The binder covers a largely helical surface of the bacterial GlcG protein, where leucine, phenylalanine, tyrosine and alanine side chains lie alongside an aspartate and several arginines. It is an 84-residue minibinder that meets this surface with its second, third and fourth helices and a loop.

Target sequence: MPEVTLKQSEIIIDAILARGRELDCRPLSVAVTDPGARVKAFKKDDGSAMMRFEMAMGKAHAALALGRSSSLVRERTEARPLFMNYLIDASGGRIFPEGGGRLIRDERGEVIGAVGVTGDTEARDEELAAHGIRAAGLKTDEDCAALGKHVRLKN

Starting binder: SRELREEVRRRLAELKREFEAAGGDPERERAVLREIVKVALRLLLADGDVDFDDEEEVARKAAEILAENGLNITVETLEKLFEE

Predicted complex (target, then binder):
């Protein structure tokens, strides 16, 4: 099965961290997972808070579990909090419903992993995730939709 | 995974006994029912073969898992839990 490589994961992470420094972001933490939400690579910048690995992984896992960006998972959670509370609990707290988690897709639109970014605002984390995916020559949900692929762009 | 299915089976057997023991105590029955639903949802999350935007489908698939494990909980009951 195709999955994001370690080399691609390092490119994603390093591009995100470099962009975050250009934008003077708060300290970032970035995880890349395979399609089964198992960690492939992770970097935590200096000054990041203690729980950032779990948060970054939870954003990536949220995207894989619901097949869309974790910002859309947040929107779903706001719309259906009781249902999502059952789901979050059932996951063992592994669904972190905040922006910054994105599916990583190949040129065919297949999910090959996910990225999770945490440390700044949701909007900034979400934008940085897209930047990293594109820096590796890979595609976001929006990139695939622009090519006519069927992907989830709303909750 | 086979390991998760065995864990789910064992946990649901325990919860079935707790549910029977809670008979006549609505608060305890409801609490046990919530735990039962979470276990079924654990299996659905691991399989990844359900549209979590379709809460009726989630309820139907959860009810199927529960029925396979000797727990006859209606789709309507599960849907009400998602709304409470």
């Amino acid at each position: 099965m195709p999955e994001v490589t370690l080399k691609q994961s390092e490119i994603i992470i390093d591009a995100i961290l470099a962009r975050g420094r250009e934008l003077d972001c708060r300290p970032l933490s970035v995880a890349v997972t395979d399609p089964g939400a198992r960690v492939k690579a992770f970097k935590k910048d200096d000054g990041s808070a203690m729980m950032r690995f779990e948060m970054a992984m939870g954003k990536a896992h949220a995207a894989l579990a619901l097949g869309r960006s974790s910002s859309l998972v947040r929107e779903r959670t706001e719309a259906r909090p009781l249902f999502m509370n059952y789901l979050i609990d059932a996951s063992g707290g592994r669904i972190f419903p905040e922006g910054g988690g994105r599916l990583i897709r190949d040129e065919r639109g297949e999910v090959i992993g996910a990225v999770g970014v945490t440390g700044d605002t949701e909007a900034r984390d979400e934008e940085l995730a897209a930047h990293g995916i594109r820096a590796a020559g890979l595609k976001t949900d929006e990139d695939c939709a622009a090519l006519g692929k069927h992907v989830r762009l709303k909750n | 995974s086979r390991e998760l299915r065995e864990e789910v089976r064992r946990r649901l057997a325990e919860l079935k006994r707790e549910f029977e023991a809670a008979g006549g105590d609505p608060e305890r029955e409801r609490a046990v029912l919530r735990e039962i639903v979470k276990v079924a949802l654990r299996l659905l999350l691991a399989d990844g073969d359900v549209d979590f935007d379709d809460e009726e489908e989630v309820a139907r698939k959860a009810a199927e898992i529960l029925a396979e494990n000797g727990l006859n909980i209606t789709v309507e009951t599960l849907e009400k839990l998602f709304e409470e």

All structures and outcomes here come from computation, and none has been measured by experiment. Each mutant is made from, and compared with, the current lead, meaning the best design so far. Substitutions are always in the binder.

## Glu84→Gln

Is the Glu84→Gln mutant predicted to be a stronger binder?

Result: No, it is predicted to bind about as well. The binder's last residue only grazes target Leu82, as either glutamate or glutamine, so its charge seems to matter little here. Elsewhere, binder Phe52 stops resting on target Leu66, and binder Glu55 on target Arg76, at no evident cost. The starting design remains the current lead.

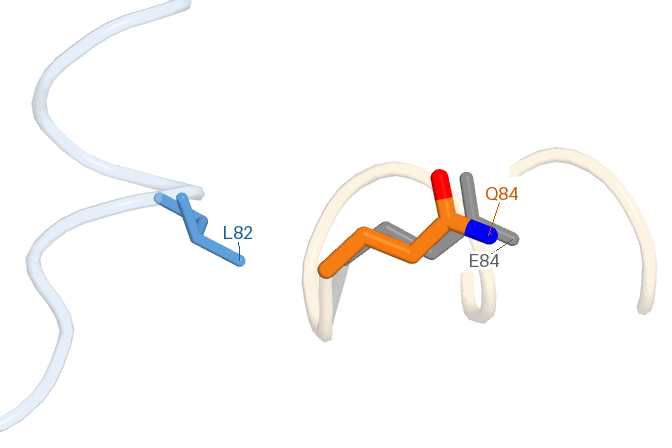
Glu84→Gln beside target Leu82, with the old side chain in gray, the new one in orange and the target in blue. Throughout, dashed lines are the polar contacts of just the one model drawn; the discussion ignores those that don't recur across predictions.

## Leu41→Ala

Could you tell me whether Leu41→Ala improves the modelled affinity?

Result: No, modelled affinity drops sharply. Leu41, in the binder's second helix, lies against the ring of target Tyr86. With alanine there, the binder cannot be placed reliably on the target. A methyl group is probably too short to supply the nonpolar contact that leucine makes, and leucine stays.

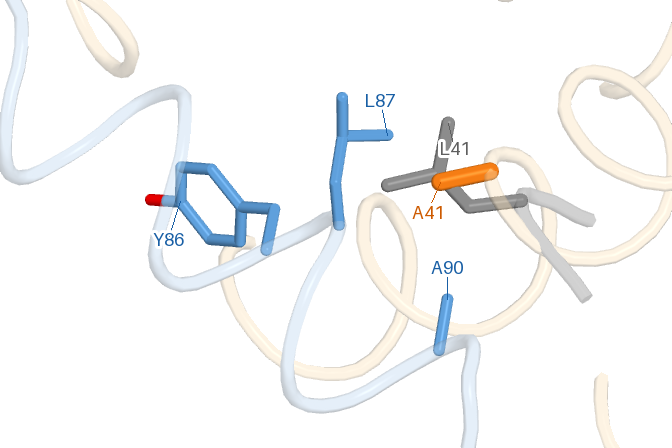
Leu41→Ala with target Tyr86, Leu87 and Ala90.

## Leu81→Tyr

What would you expect Leu81→Tyr to do to the strength of binding, if anything?

Result: It is expected to weaken it greatly. Binder Leu81 meets target Tyr86 from the fourth helix, while the mutant yields no trustworthy bound arrangement. Tyrosine is larger and more rigid than leucine and carries a hydroxyl, so it may not fit this space. The substitution is dropped.

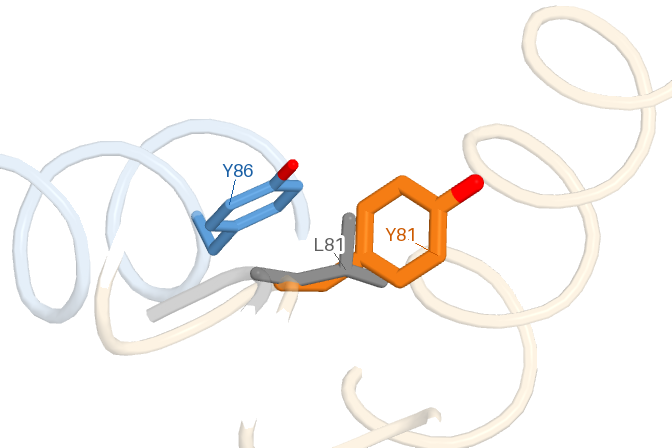
Leu81→Tyr next to target Tyr86.

## Phe52→Tyr

Is Phe52→Tyr an upgrade over the current lead for predicted binding?

Result: No, it is computed to be a sideways move. In the binder's loop, Phe52 sits against target Leu66 and Leu87 and makes a backbone hydrogen bond to target Arg76. Tyrosine keeps that bond and the Leu87 contact but trades Leu66 for target Phe83, while binder Glu55 loses its packing against Arg76. One aromatic ring apparently serves as well as the other, and the lead keeps Phe52.

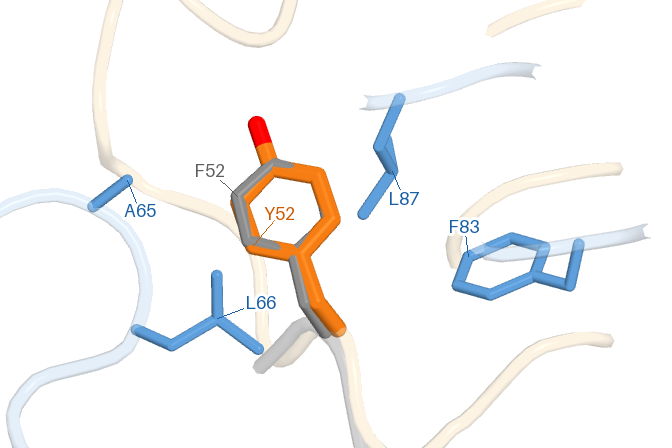
Phe52→Tyr among target Ala65, Leu66, Phe83 and Leu87.

## Phe82→Met

Is the Phe82→Met mutant a stronger binder in the prediction?

Result: No, it is predicted to be far weaker. Binder Phe82, in the fourth helix, nestles against target Phe83 and Tyr86, and its backbone hydrogen-bonds to that of Phe83. The mutant has no dependable position on the target. Methionine is also hydrophobic, which suggests that these target rings favor a broad, flat partner over a flexible chain. Phe82 is retained.

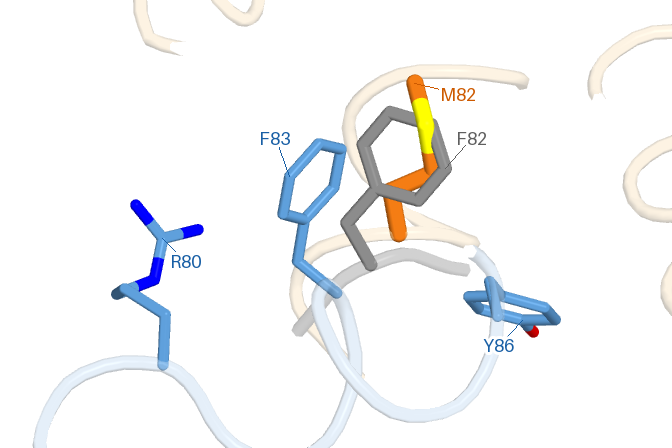
Phe82→Met with target Arg80, Phe83 and Tyr86.

## Asp53→Glu

Can you say whether Asp53→Glu improves the computed affinity?

Result: No, computed affinity drops. From the binder's loop, Asp53 forms salt bridges with target Arg68, Arg76 and Arg152. Glutamate carries the same charge, yet the mutant's placement is uncertain. Its extra methylene may push the carboxylate away from the spot where these arginines converge. Aspartate stays.

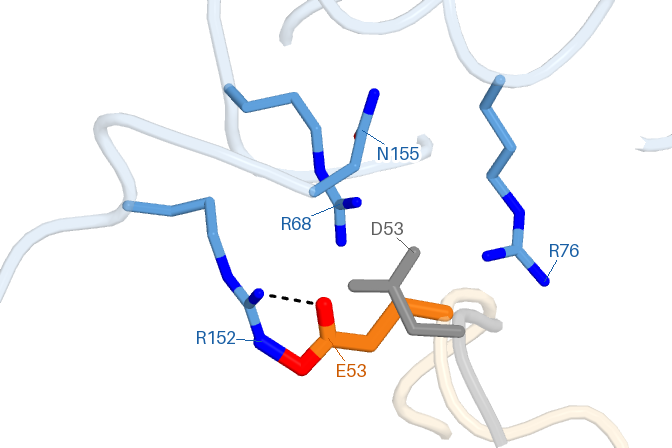
Asp53→Glu with target Arg68, Arg76, Arg152 and Asn155.

## Lys38→Ile

What effect, if any, would you expect Lys38→Ile to have on binding?

Result: It is expected to strengthen it. Lys38, in the binder's second helix, lies along target Tyr86 and Asp89 and forms a salt bridge with the latter. Isoleucine gives up that bridge, still touches both residues and adds target Ala90. Binder Glu55 also ceases to lean on target Arg76. The added nonpolar contact plausibly outweighs the charge pair, since salt bridges near water often contribute little. This mutant becomes the current lead.

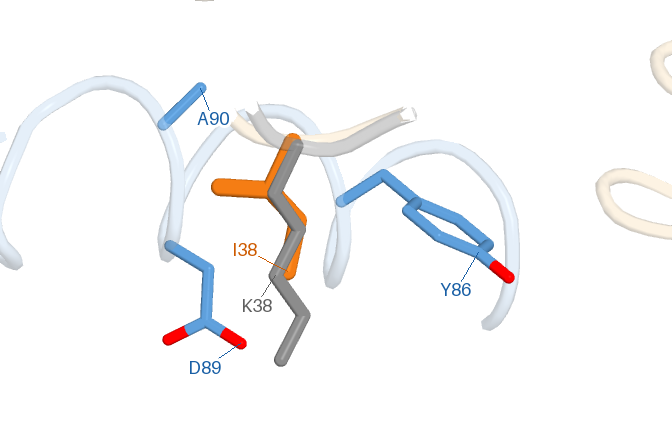
Lys38→Ile beside target Tyr86, Asp89 and Ala90.

## Glu55→Ala

For modelled binding, is Glu55→Ala an upgrade over the current lead?

Result: No, it is a predicted downgrade. Glu55, in the binder's third helix, makes salt bridges with target Arg76 and Arg80 and rests on target Phe83. Alanine merely brushes Arg80. The backbone hydrogen bond to Arg76 also passes from binder Phe52 to binder Asp53. Losing the charge pairing is the likely cost, perhaps along with the Phe83 contact, and Glu55 is kept.

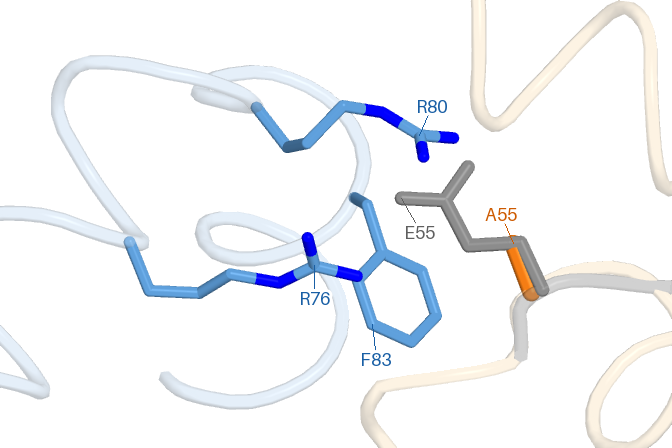
Glu55→Ala with target Arg76, Arg80 and Phe83.

## Leu45→Val

Does Leu45→Val make a stronger binder, as modelled?

Result: No, it is modelled to bind about as well. Leu45, in the binder's second helix, covers target Leu87, Ala90 and Ser91. The shorter valine reaches Ala90 and Ser91 but misses Leu87, so that contact appears dispensable from this position. With nothing gained, the lead keeps leucine.

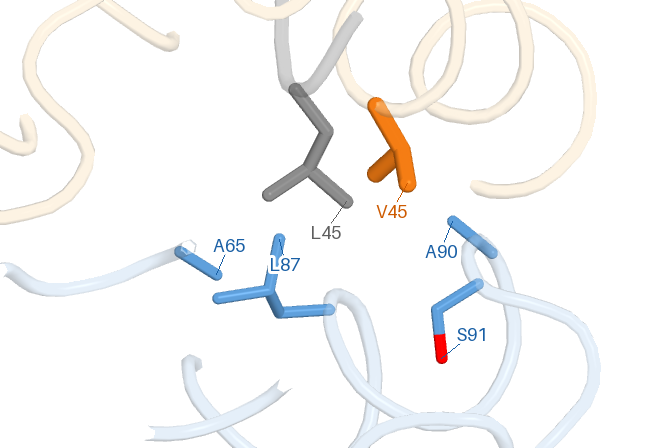
Leu45→Val near target Ala65, Leu87, Ala90 and Ser91.

## Phe82→Trp

Would you tell me whether Phe82→Trp improves the predicted affinity?

Result: Yes, predicted affinity improves. Binder residue 82 presses against target Phe83 and Tyr86 both before and after, so the partners alone do not explain the gain. Tryptophan's larger ring system may cover them more fully. Trp82 is carried forward with Ile38 in the current lead.

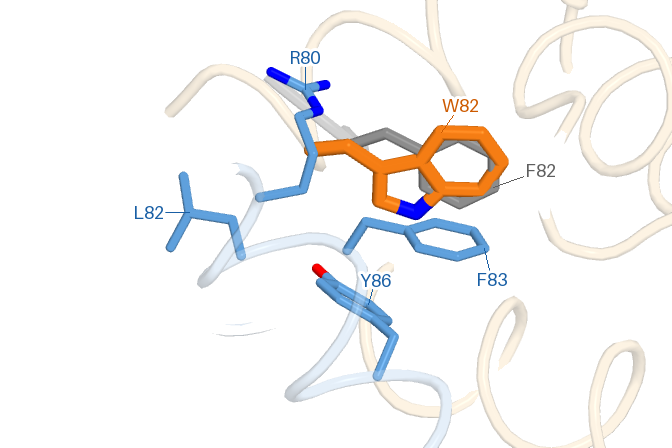
Phe82→Trp with target Arg80, Leu82, Phe83 and Tyr86.

## Leu81→Ala

How would you expect Leu81→Ala to change the strength of binding, if at all?

Result: Little change is expected. Binder Leu81 lies against target Tyr86, which alanine scarcely reaches, so this contact seems to contribute little in a lead that carries Trp82. The earlier loss with tyrosine may therefore reflect excess bulk or polarity more than the absence of leucine. The current lead is unchanged.

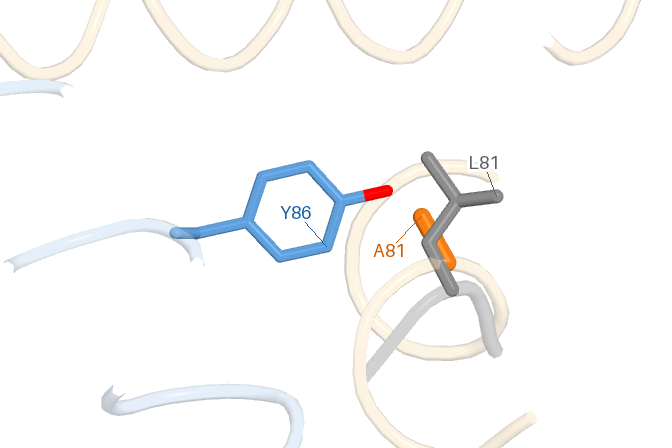
Leu81→Ala next to target Tyr86.

## Glu83→Arg

Is Glu83→Arg a predicted upgrade over the current lead?

Result: No, for predicted binding it is a sideways move. Glu83, in the binder's tail, forms a salt bridge with target Arg80. Arginine loses it and only skims target Leu82, while binder Arg34 gains a hydrogen bond to target Asn85. Either the bridge is worth little or the new bond offsets it. The lead retains Glu83.

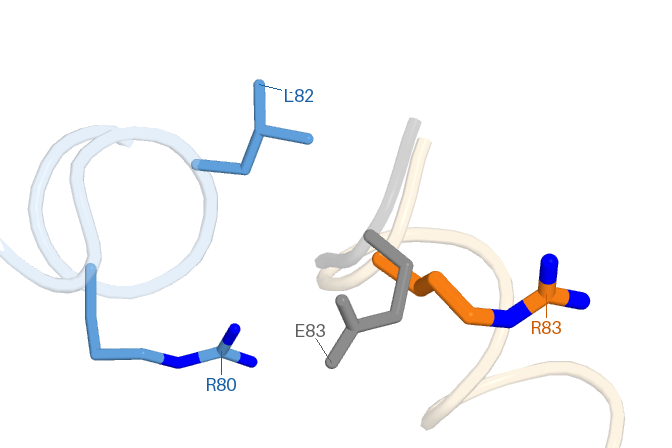
Glu83→Arg beside target Arg80 and Leu82.

## Glu84→Ile

Is the Glu84→Ile mutant computed to be a stronger binder?

Result: Yes, it is computed to be stronger. The binder's end residue stays marginal, with glutamate brushing target Leu82 and isoleucine brushing target Arg80, so its own contacts do not account for the gain. Elsewhere, binder Arg34 gains a hydrogen bond to target Asn85, binder Glu83 settles against target Leu82, and binder Ile38 loses touch with target Tyr86. A small shift in how the binder sits may be responsible. Ile84 joins Ile38 and Trp82 in the current lead.

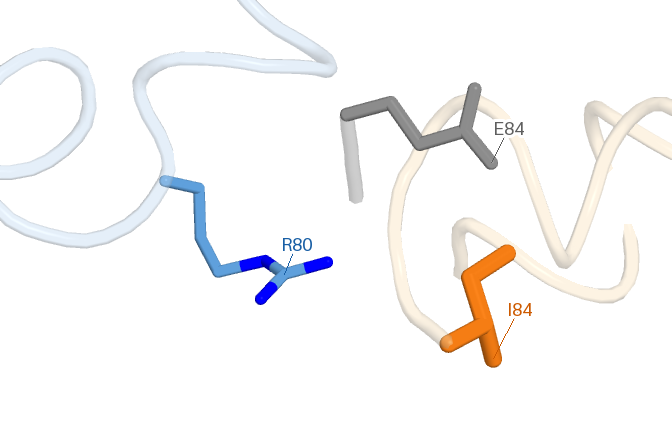
Glu84→Ile near target Arg80, with the old binder laid onto the new pose.

## Trp82→Phe

Could you say whether Trp82→Phe improves this binder's modelled affinity?

Result: No, modelled affinity drops steeply. In the current lead, binder Trp82 contacts target Phe83 and Tyr86 and now also makes a backbone hydrogen bond to target Arg80. Phenylalanine keeps the ring contacts but lacks that bond, and binder Glu55 comes to lie against target Arg76 and Arg80. The smaller ring and missing bond may both contribute. The loss exceeds the earlier gain from tryptophan, a hint that a residue's value depends on the rest of the design. Trp82 stays.

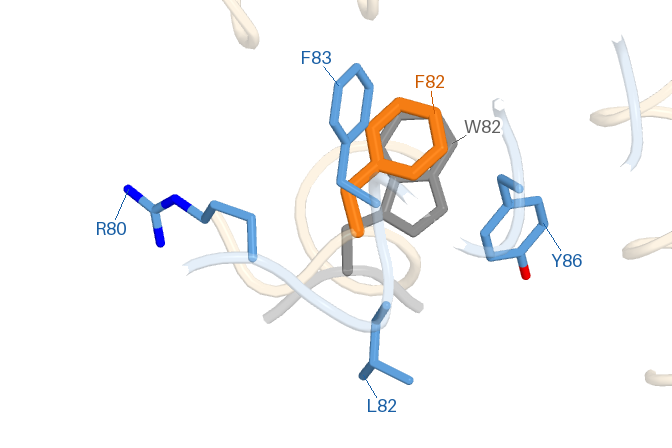
Trp82→Phe with target Arg80, Leu82, Phe83 and Tyr86.

## Phe52→Leu

What, if anything, would you expect Phe52→Leu to do to binding?

Result: Probably nothing, by the prediction. Leucine preserves the binder loop's contacts with target Leu66 and Leu87 and its backbone hydrogen bond to target Arg76. Taken with the tyrosine mutant, this suggests that a sizeable, mostly nonpolar side chain suffices, with or without a ring. The lead keeps Phe52.

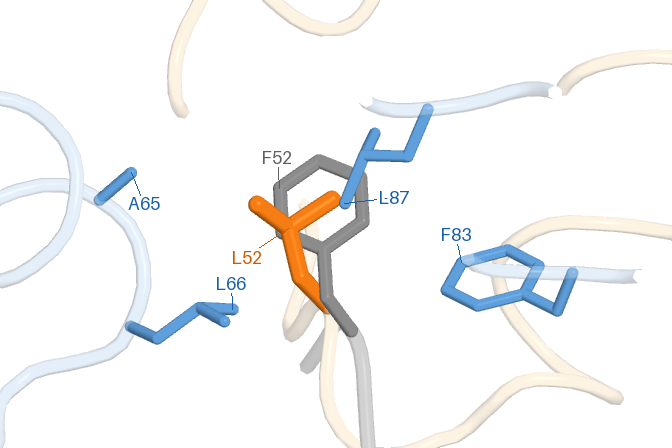
Phe52→Leu among target Ala65, Leu66, Phe83 and Leu87.

## Trp82→Gln

Is Trp82→Gln an upgrade over the current lead in computed binding?

Result: No, it is predicted to be a large downgrade. Binder Trp82 lies on target Phe83 and Tyr86 and has its backbone hydrogen bond to target Arg80, whereas the mutant gives no credible complex. A smaller, polar amide presumably cannot replace that aromatic surface, in keeping with the methionine and phenylalanine outcomes. Tryptophan is retained.

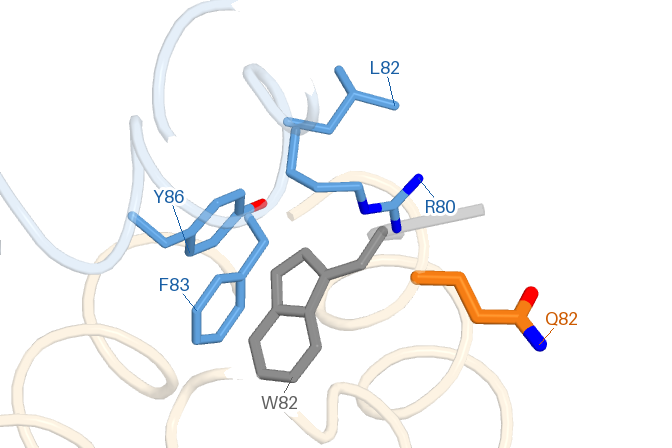
Trp82→Gln with target Arg80, Leu82, Phe83 and Tyr86, the mutant laid onto the earlier design's pose.

## What does this target want from a binder?

The best design overall carries Lys38→Ile, Phe82→Trp and Glu84→Ile. It is predicted to bind far better than the starting design, and its interface is modelled with confidence.

Final binder: SRELREEVRRRLAELKREFEAAGGDPERERAVLREIVIVALRLLLADGDVDFDDEEEVARKAAEILAENGLNITVETLEKLWEI

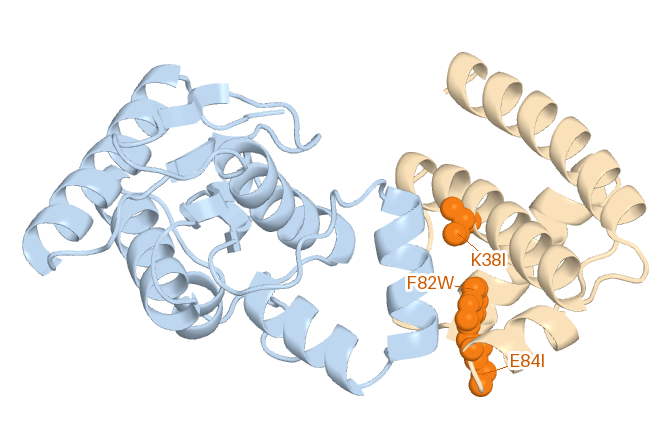
The whole final complex, with the target in pale blue, the binder in pale orange and the side chains that differ from the start as orange spheres.

The predictions favor nonpolar cover for the target helix bearing Phe83, Tyr86 and Ala90. Binder position 82 calls for a large aromatic side chain, with tryptophan ahead of phenylalanine. Position 41 favors the reach of leucine, and position 38 does better with isoleucine than lysine, despite the nearby target Asp89. For the target's arginines, the predictions favor acidic partners: aspartate at binder position 53 and glutamate at 55.

Other binder positions look more forgiving. Position 52 accepts tyrosine or leucine, 45 accepts valine, 81 accepts alanine and 83 accepts arginine. Isoleucine is favored at 84 for unclear reasons, since removing the charge with glutamine makes no evident difference in the starting design.

The predictions weigh most heavily against methionine or glutamine at binder position 82, a return to phenylalanine there, alanine at 41 and tyrosine at 81. They also disfavor lengthening the acid at 53 or trimming the one at 55 to alanine.